# Designing a nanobody against a DUF1269 protein

The target is a DUF1269 domain-containing protein from Micrococcales, or possibly one domain of it.

Target sequence: MLGDVAFVVVELRSAYPGPPVLEPLLRQVEDGTLRVLDFLVVRRDAAEGHRITEVDGDDFSLAGLPLYAPGLISLDDVRHFLPWVPPGAVAAVILVEQRWDIRFIREVEDAGDRILATQAIPSAVANAALVATLGTSP

Starting nanobody, numbered sequentially along the chain: EVQLVESGGGLVQAGGSLRLFCAASGFTVKNQNIAWLRQAPGKRREWVALILRLGNTKYADSVKDRFTISRDNAKNTVSLQMNSLKPEDTAIYFCARITLVGKFLWGQGTQVTVSS

Here is the predicted structure of the unmutated complex.
């Protein structure tokens, strides 16, 4: 069962993903606050700026970062982000799922208390309710 | 024009086999997420099989071990091999190109009828 899912597109400073991208992701995964569903690297062609291609996954390492839905990002999804990727640039396209509650639940239960329930509320619903609660309407 | 066209449907006896094809034009199936779905009369469209960008596959529990999805990049097709067919497999079968950020591209469908 999936929680909130988001794309994160990161321009890379080198030809391949390295510690500046991978270490923060690994930290979040180890903390149980995030799952990485899929991760791919793309290059936008400098001369043919409409062209964006996937860098072969065999050409780089994810340093043991687990992927929970490898292949879920399609090429059409990548092309959606084309306007944000500078011509000639290399970018990581990352699909993440937020899982903040796992570490919290474990730590509370290790301390001897018990979590009885959790319930996710989509951010759009929460924001709408907050505006209504504040009562700032004329 | 970008489209998907299904073929290979027909009438088959229970226990038999059938192979469906999904031909893409206007784009290549390589590195795309392609699914087979089906819709029986009076029922909602349900997913059947999925082949993802990396070639990995997923199946609905109802067809697991009986159906196999595969991709042929040279012919620009995705196929669905259906074995051990049951009357409950009777449906219109659709292929679709699946995206997270856009609309699915649907084929027109091909009828599969499994007689008891």
């Amino acid at each position: 069962m999936l929680g909130d899912v988001a794309f994160v597109v990161v321009e890379l400073r080198s030809a391949y993903p390295g510690p500046p991208v991978l270490e923060p992701l690994l930290r979040q995964v180890e903390d149980g606050t995030l799952r990485v569903l899929d991760f791919l690297v793309v290059r936008r062609d400098a001369a043919e700026g409409h062209r964006i291609t996937e860098v072969d996954g065999d050409d780089f390492s994810l340093a043991g970062l687990p992927l929970y839905a490898p292949g879920l990002i399609s090429l059409d999804d990548v092309r959606h982000f084309l306007p944000w990727v500078p011509p000639g640039a290399v970018a990581a396209v990352i699909l993440v799922e937020q899982r903040w509650d796992i570490r919290f639940i474990r730590e509370v239960e290790d301390a001897g208390d018990r979590i009885l329930a959790t319930q996710a509320i989509p951010s759009a619903v929460a924001n709408a309710a907050l505006v209504a609660t504040l009562g700032t309407s004329p | 024009e970008v489209q998907l066209v299904e073929s290979g449907g027909g009438l088959v006896q229970a226990g038999g086999s059938l192979r469906l094809f999904c031909a893409a034009s206007g784009f290549t199936v390589k590195n795309q997420n392609i699914a087979w779905l089906r819709q029986a009369p009076g029922k909602r469209r349900e997913w059947v099989a999925l082949i993802l960008r990396l070639g990995n596959t997923k199946y609905a529990d109802s067809v697991k071990d009986r159906f196999t999805i595969s991709r042929d990049n040279a012919k620009n097709t995705v196929s669905l091999q259906m074995n051990s067919l049951k009357p409950e497999d009777t449906a219109i079968y659709f292929c679709a190109r699946i995206t997270l950020v856009g609309k699915f591209l649907w084929g027109q469908g091909t009828q599969v009828t499994v007689s008891s």

None of these binders has been made or assayed, so every structure and binding effect below is a prediction.

## 1. What does V101G do in the binder's CDR3?

The mutation is predicted to be deleterious, so the starting design remains the parent sequence, the best so far. Binder V101 packs against target F7, D77 and H80, and its backbone hydrogen-bonds to D77. With glycine, no reliable binding pose emerges. Removing the side chain probably leaves this patch uncovered and makes the loop more flexible.

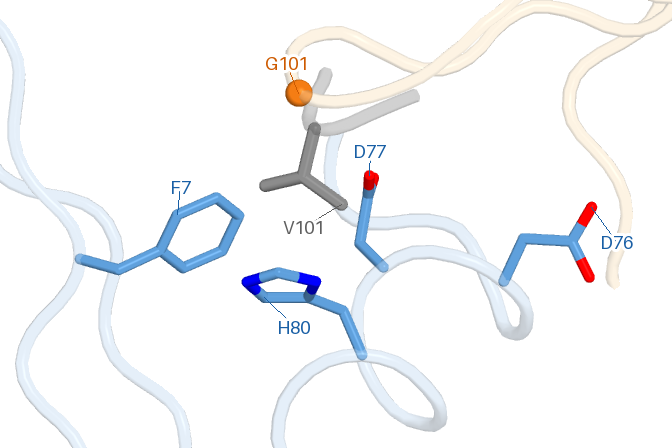
V101G near target F7, D76, D77 and H80, with the old side chain gray, the new one orange and target residues blue. Only one of the repeated predictions is pictured each time, with dashes for its possible hydrogen bonds; the text follows the consensus of the predictions, so the two can differ.

## 2. How does N33Y fare in CDR1?

This variant underperforms in silico and is dropped. Binder N33 hydrogen-bonds to the backbone of target G71 and L72 and rests against S74, all in one loop. The tyrosine variant cannot be placed with confidence, perhaps because its ring is too bulky for a position so near the target's main chain.

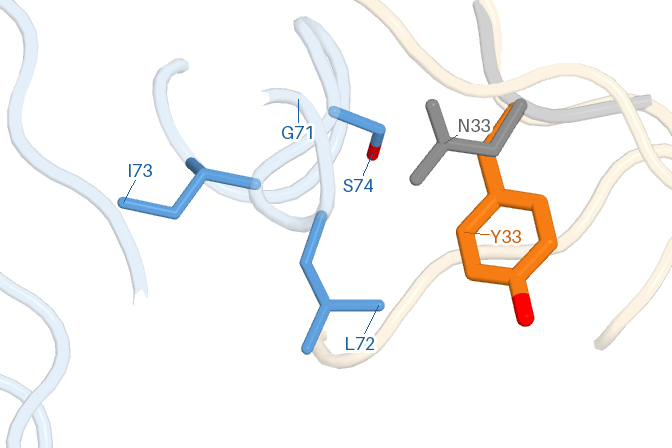
N33Y beside target G71, L72, I73 and S74.

## 3. What follows from R97F in CDR3?

The calculation disfavors it, and arginine stays. Binder R97 forms a salt bridge with D76 on a target helix, while the variant has no dependable pose. Phenylalanine offers a carboxylate neither an opposite charge nor a hydrogen-bond donor, which likely explains the loss.

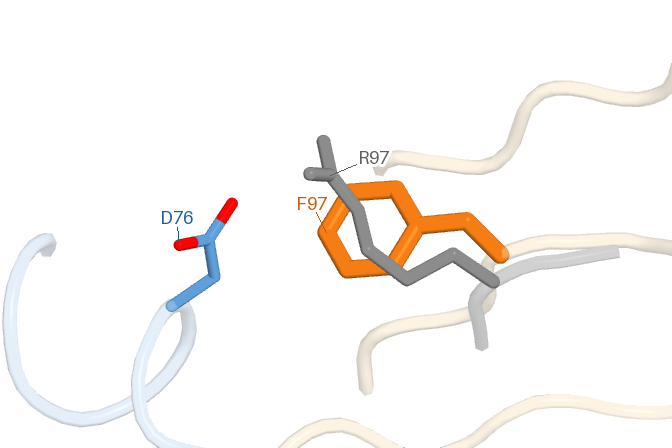
R97F with target D76.

## 4. What happens when R53L in CDR2 joins L100M in CDR3?

The predicted effect is negative, and neither mutation is kept. Binder R53 forms salt bridges with target D38 and E54, packs on L40, and hydrogen-bonds to the backbone of G71 and I73. Binder L100 lies against target F7, L72, D77 and L95. The variant's placement is uncertain. Losing the charge is a plausible cause, but the two mutations cannot be judged separately.

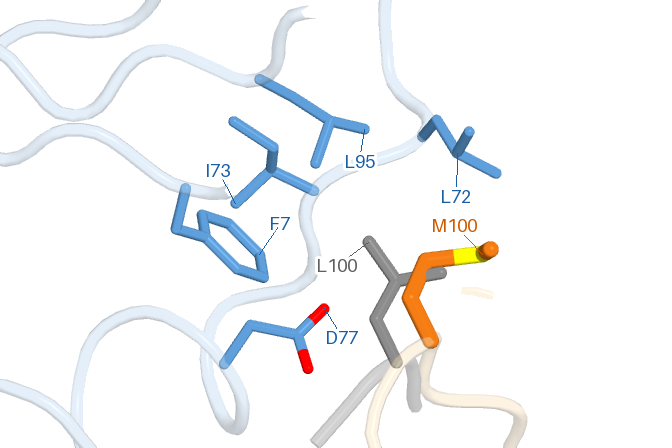
L100M among target F7, L72, I73, D77 and L95.

## 5. How does the target respond to V101K in CDR3?

V101K is expected to reduce affinity, so valine remains. Lysine might seem a good partner for target D77, but the valine also covers target F7 and H80, and the variant yields no convincing complex. A long, charged side chain is probably a poor substitute for a compact, branched one on this partly aromatic surface.

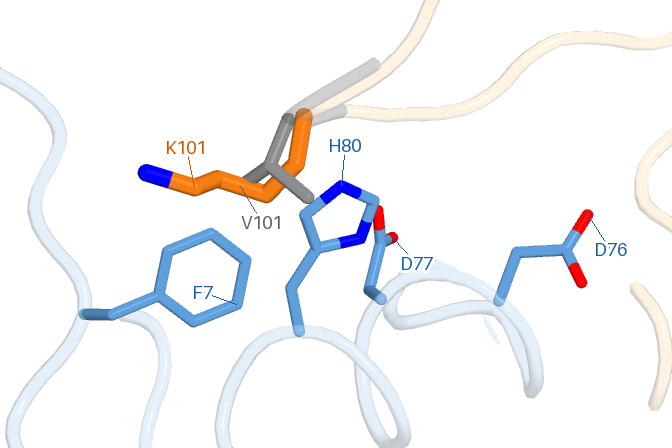
V101K near target F7, D76, D77 and H80.

## 6. What difference does N56R make in CDR2?

It is disfavored by the calculation and set aside. Binder N56 hydrogen-bonds to the backbone of target P70. Arginine can donate hydrogen bonds too, yet the variant finds no trustworthy pose. Its much longer side chain may overshoot a partner that the short amide reaches comfortably.

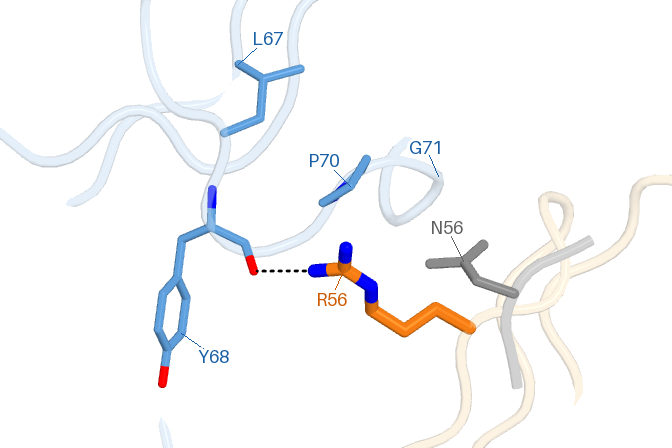
N56R beside target L67, Y68, P70 and G71.

## 7. What do T99F and V101T do together in CDR3?

The pair is predicted to be neutral, leaving the parent sequence unchanged. Binder F99 packs on target D76, as threonine did. Binder T101, similar in shape to valine, keeps the old contacts, reaches target F81 and adds a hydrogen bond to D77.

The pose shifts, however, and binder R53 loses its salt bridge with target D38, its packing on L40 and its backbone hydrogen bond with G71. Gains in one loop may be cancelled by losses in another.

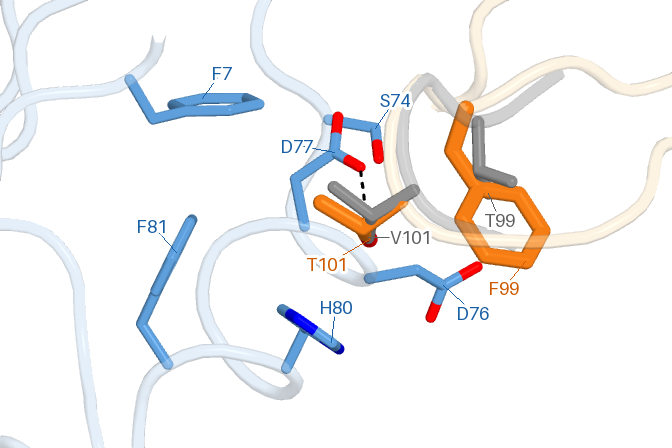
T99F and V101T with target F7, S74, D76, D77, H80 and F81.

## 8. How does L52S play out in CDR2?

L52S underperforms in silico, and leucine is retained. Binder L52 packs against G71 and L72 in the target's loop, whereas the serine variant has no well-defined pose. A small polar side chain presumably cannot supply the same nonpolar cover.

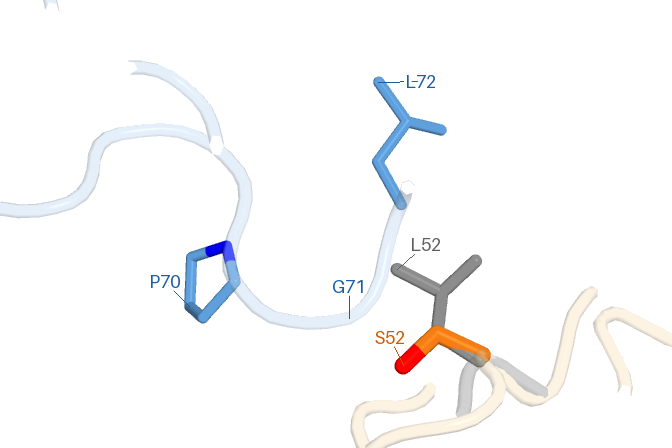
L52S beside target P70, G71 and L72.

## 9. What comes of N33L in CDR1?

N33L is predicted to be beneficial, and the variant becomes the parent sequence. Leucine gives up asparagine's hydrogen bonds to the target backbone and packs on target L72 and S74. Elsewhere, binder Q32 gains a hydrogen bond to target D76, while binder L100 loses touch with L72. Taken with N33Y, this suggests that nonpolar packing suits the position, provided the side chain is of moderate size.

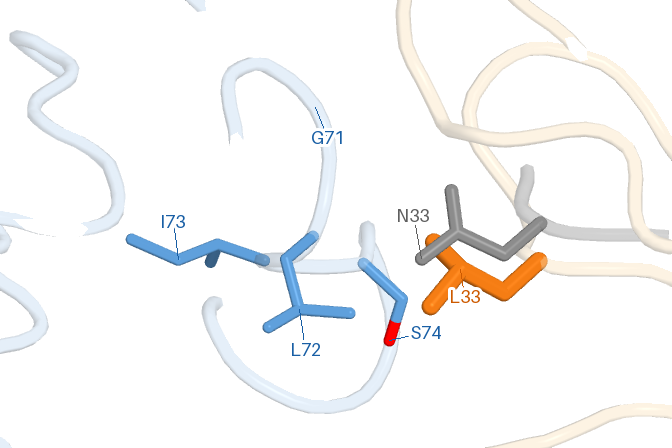
N33L beside target G71, L72, I73 and S74.

## 10. How do L100V and V101I fare as a pair in CDR3?

This variant outperforms the parent sequence in silico, and both mutations carry forward. Binder V100 keeps target F7 and L95 and trades packing on D77 for L72. Binder I101 covers target F7, D77, H80 and F81, as valine does in the parent sequence. Both backbones still hydrogen-bond to D77, though binder R97 stops packing on D76.

Shrinking one side chain while enlarging its neighbor may improve the fit, but neither mutation can claim the gain alone.

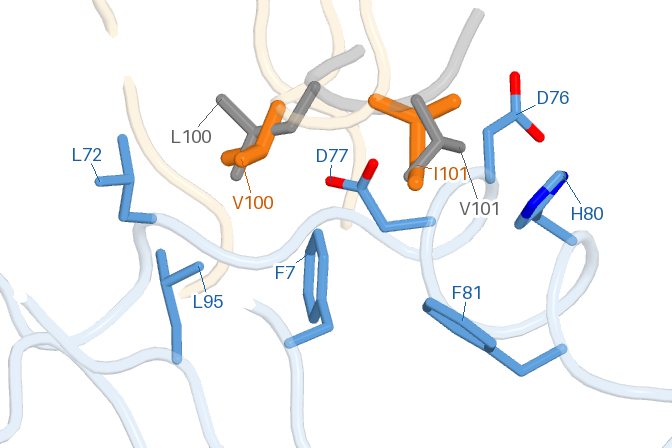
L100V and V101I among target F7, L72, D77, H80, F81 and L95.

## 11. What results from L52H in CDR2 with T99R in CDR3?

The predicted effect is strongly negative, and both are discarded. In the parent sequence, binder L52 covers target G71 and L72, while T99 only grazes target S74, D76 and D77. No credible pose is found for the variant. A polar histidine could fail as serine did at position 52, but arginine at 99 may also contribute.

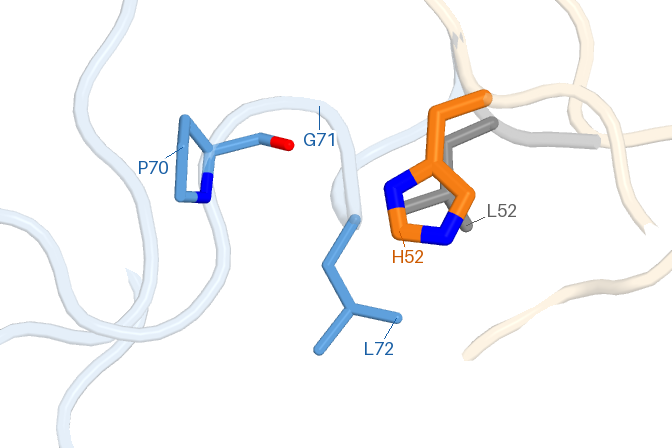
L52H beside target P70, G71 and L72.

## 12. What does R53Q do in CDR2?

R53Q is expected to reduce affinity sharply, so arginine stays. Glutamine can hydrogen-bond, but it is shorter and uncharged and cannot reproduce the salt bridges to D38 and E54 on the target's strands. The modelled complex becomes unreliable. With no second mutation involved, this points to the arginine itself as an anchor.

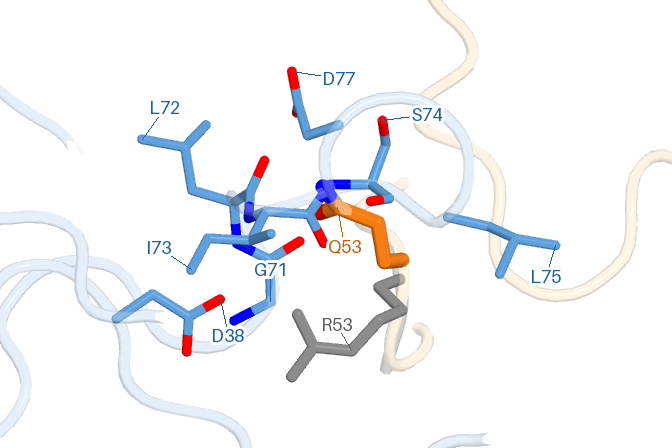
R53Q with target D38, G71, L72, I73 and S74.

## 13. What is the effect of Q32L in CDR1?

The calculation favors Q32L, which enters the parent sequence. By this stage, binder Q32 only brushes target S74, L75 and D76. Leucine packs against L75 and D76 on the target helix. The likely benefit is that a loosely engaged polar group gives way to a nonpolar partner for target L75.

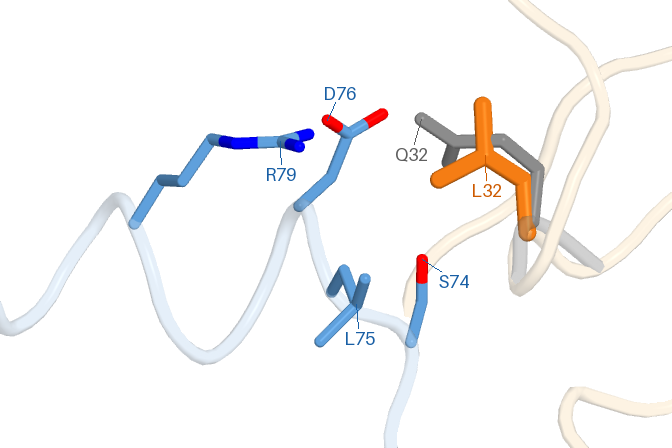
Q32L near target S74, L75, D76 and R79.

## 14. How does N31I fare next door in CDR1?

It is predicted to be strongly deleterious and is not kept. Binder N31 packs on target L75, and their backbones share a hydrogen bond. Isoleucine retains the packing but loses that bond, and binder L32 comes away from target D76. Branching close to the main chain may distort the loop, so a side-chain mutation can cost a backbone interaction.

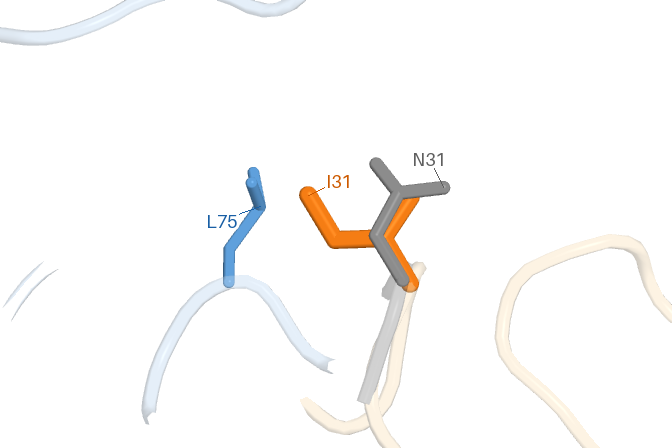
N31I with target L75.

## 15. What happens with L33Y in CDR1 and R53F in CDR2?

The variant underperforms by a wide margin in silico, and the parent sequence stands. Aromatic rings replace both the leucine that packs on target L72 and S74 and the arginine that pairs with target D38 and E54. The resulting pose is too uncertain to interpret. Tyrosine at 33 and loss of R53 have each been disfavored alone, so both could contribute.

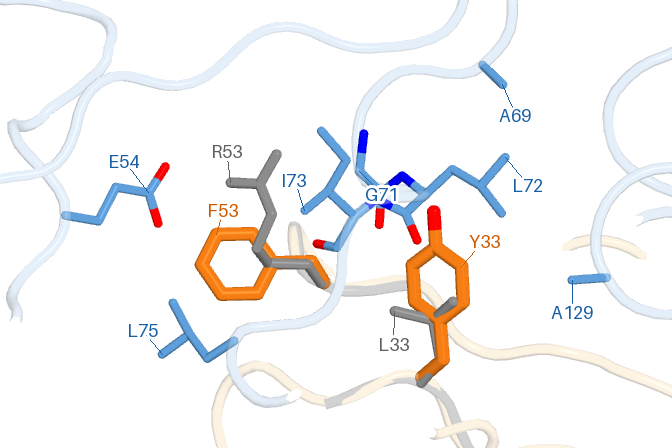
L33Y and R53F with target E54, G71, L72, I73 and L75.

## 16. What do Y59L in CDR2 and T99S in CDR3 bring?

Together they are expected to enhance affinity, and both join the parent sequence. Binder position 59 has no stable contact with the target before or after. Binder T99 packs on target D77 in the parent sequence, while serine merely skims S74, D76 and D77. Binder L32 also loses its packing on D76, and R97 moves near the like-charged target R79. These contacts do not explain the gain, and neither mutation is tried alone.

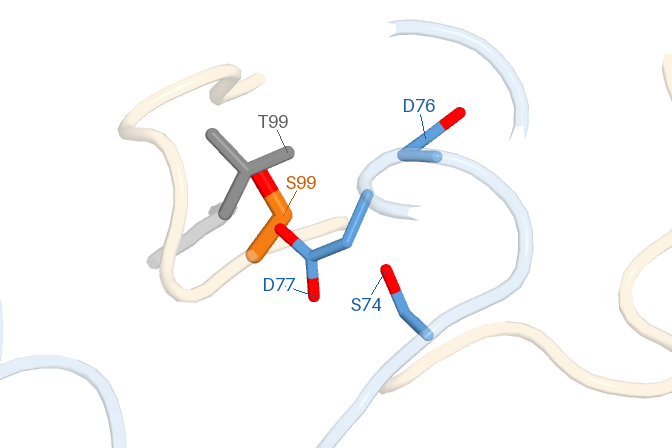
T99S near target S74, D76 and D77.

## 17. How does R53V turn out in CDR2?

The calculation strongly disfavors it, so R53 is retained. Valine has neither the charge to pair with target D38 and E54 nor arginine's long reach toward L40, and the variant settles into no reliable pose. Every replacement tried here removes the positive charge and does worse, which suggests that this acidic site needs it.

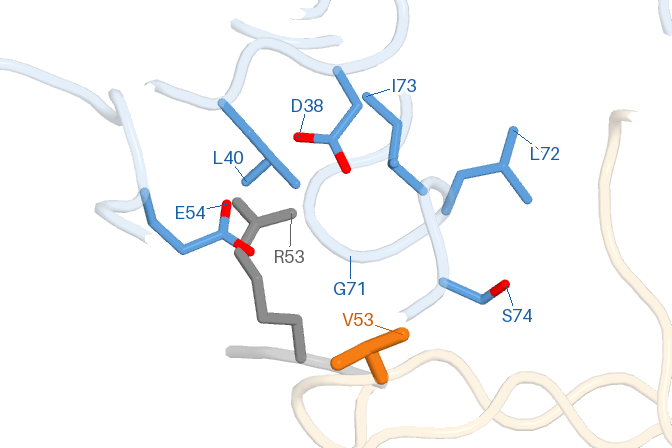
R53V with target D38, L40, E54, G71 and I73.

## 18. What does F104M change in CDR3?

F104M is predicted to be neutral and is not adopted. Neither phenylalanine nor methionine at this binder position makes lasting contact with the target, so exchanging one nonpolar side chain for another probably leaves the interface much as it was.

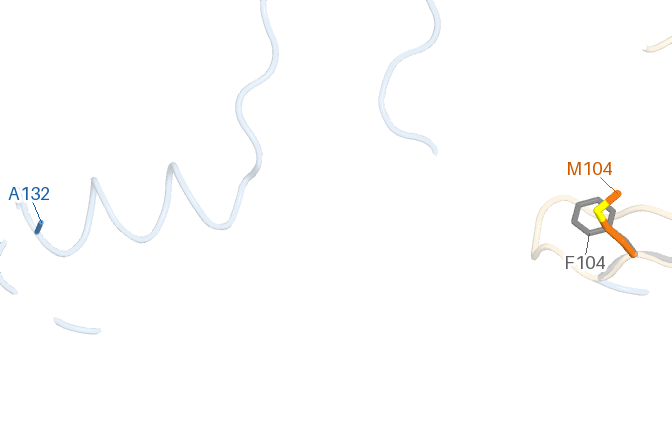
F104M with target A132.

## The resulting design

The best design comes from variant 16 and carries Q32L, N33L, Y59L, T99S, L100V and V101I. It far outperforms the starting nanobody in silico, although its modelled interface is only moderately certain.

Final sequence: EVQLVESGGGLVQAGGSLRLFCAASGFTVKNLLIAWLRQAPGKRREWVALILRLGNTKLADSVKDRFTISRDNAKNTVSLQMNSLKPEDTAIYFCARISVIGKFLWGQGTQVTVSS

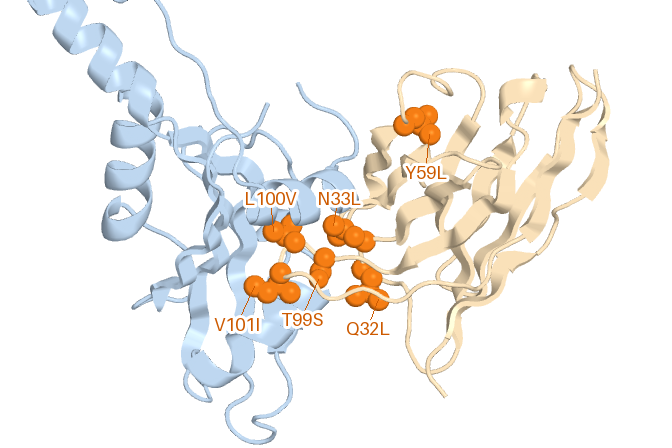
The whole final complex, with the target pale blue, the binder pale orange and side chains that differ from the start as orange spheres.

## What this target wants from a binder

The predictions favor arginine opposite the target's acidic residues: binder R53 for D38 and E54, and R97 for D76. Uncharged replacements are disfavored at both positions.

Along the target's P70 to L75 stretch, they favor leucine at binder positions 32, 33 and 52, with the unvaried L54 also packing there. Asparagine is preferred at 31, whose backbone bonds to target L75, and at 56, which bonds to the backbone of target P70. Over target F7, L72, H80, F81 and L95, the favored pair is the branched, nonpolar V100 and I101, both making backbone hydrogen bonds to target D77.

The calculations argue against tyrosine at binder position 33, serine at 52, isoleucine at 31, arginine at 56, and glycine or lysine at 101. Added nonpolar surface appears to help where it fits closely and leaves the salt bridges and the backbone bonds to target L75 and D77 intact.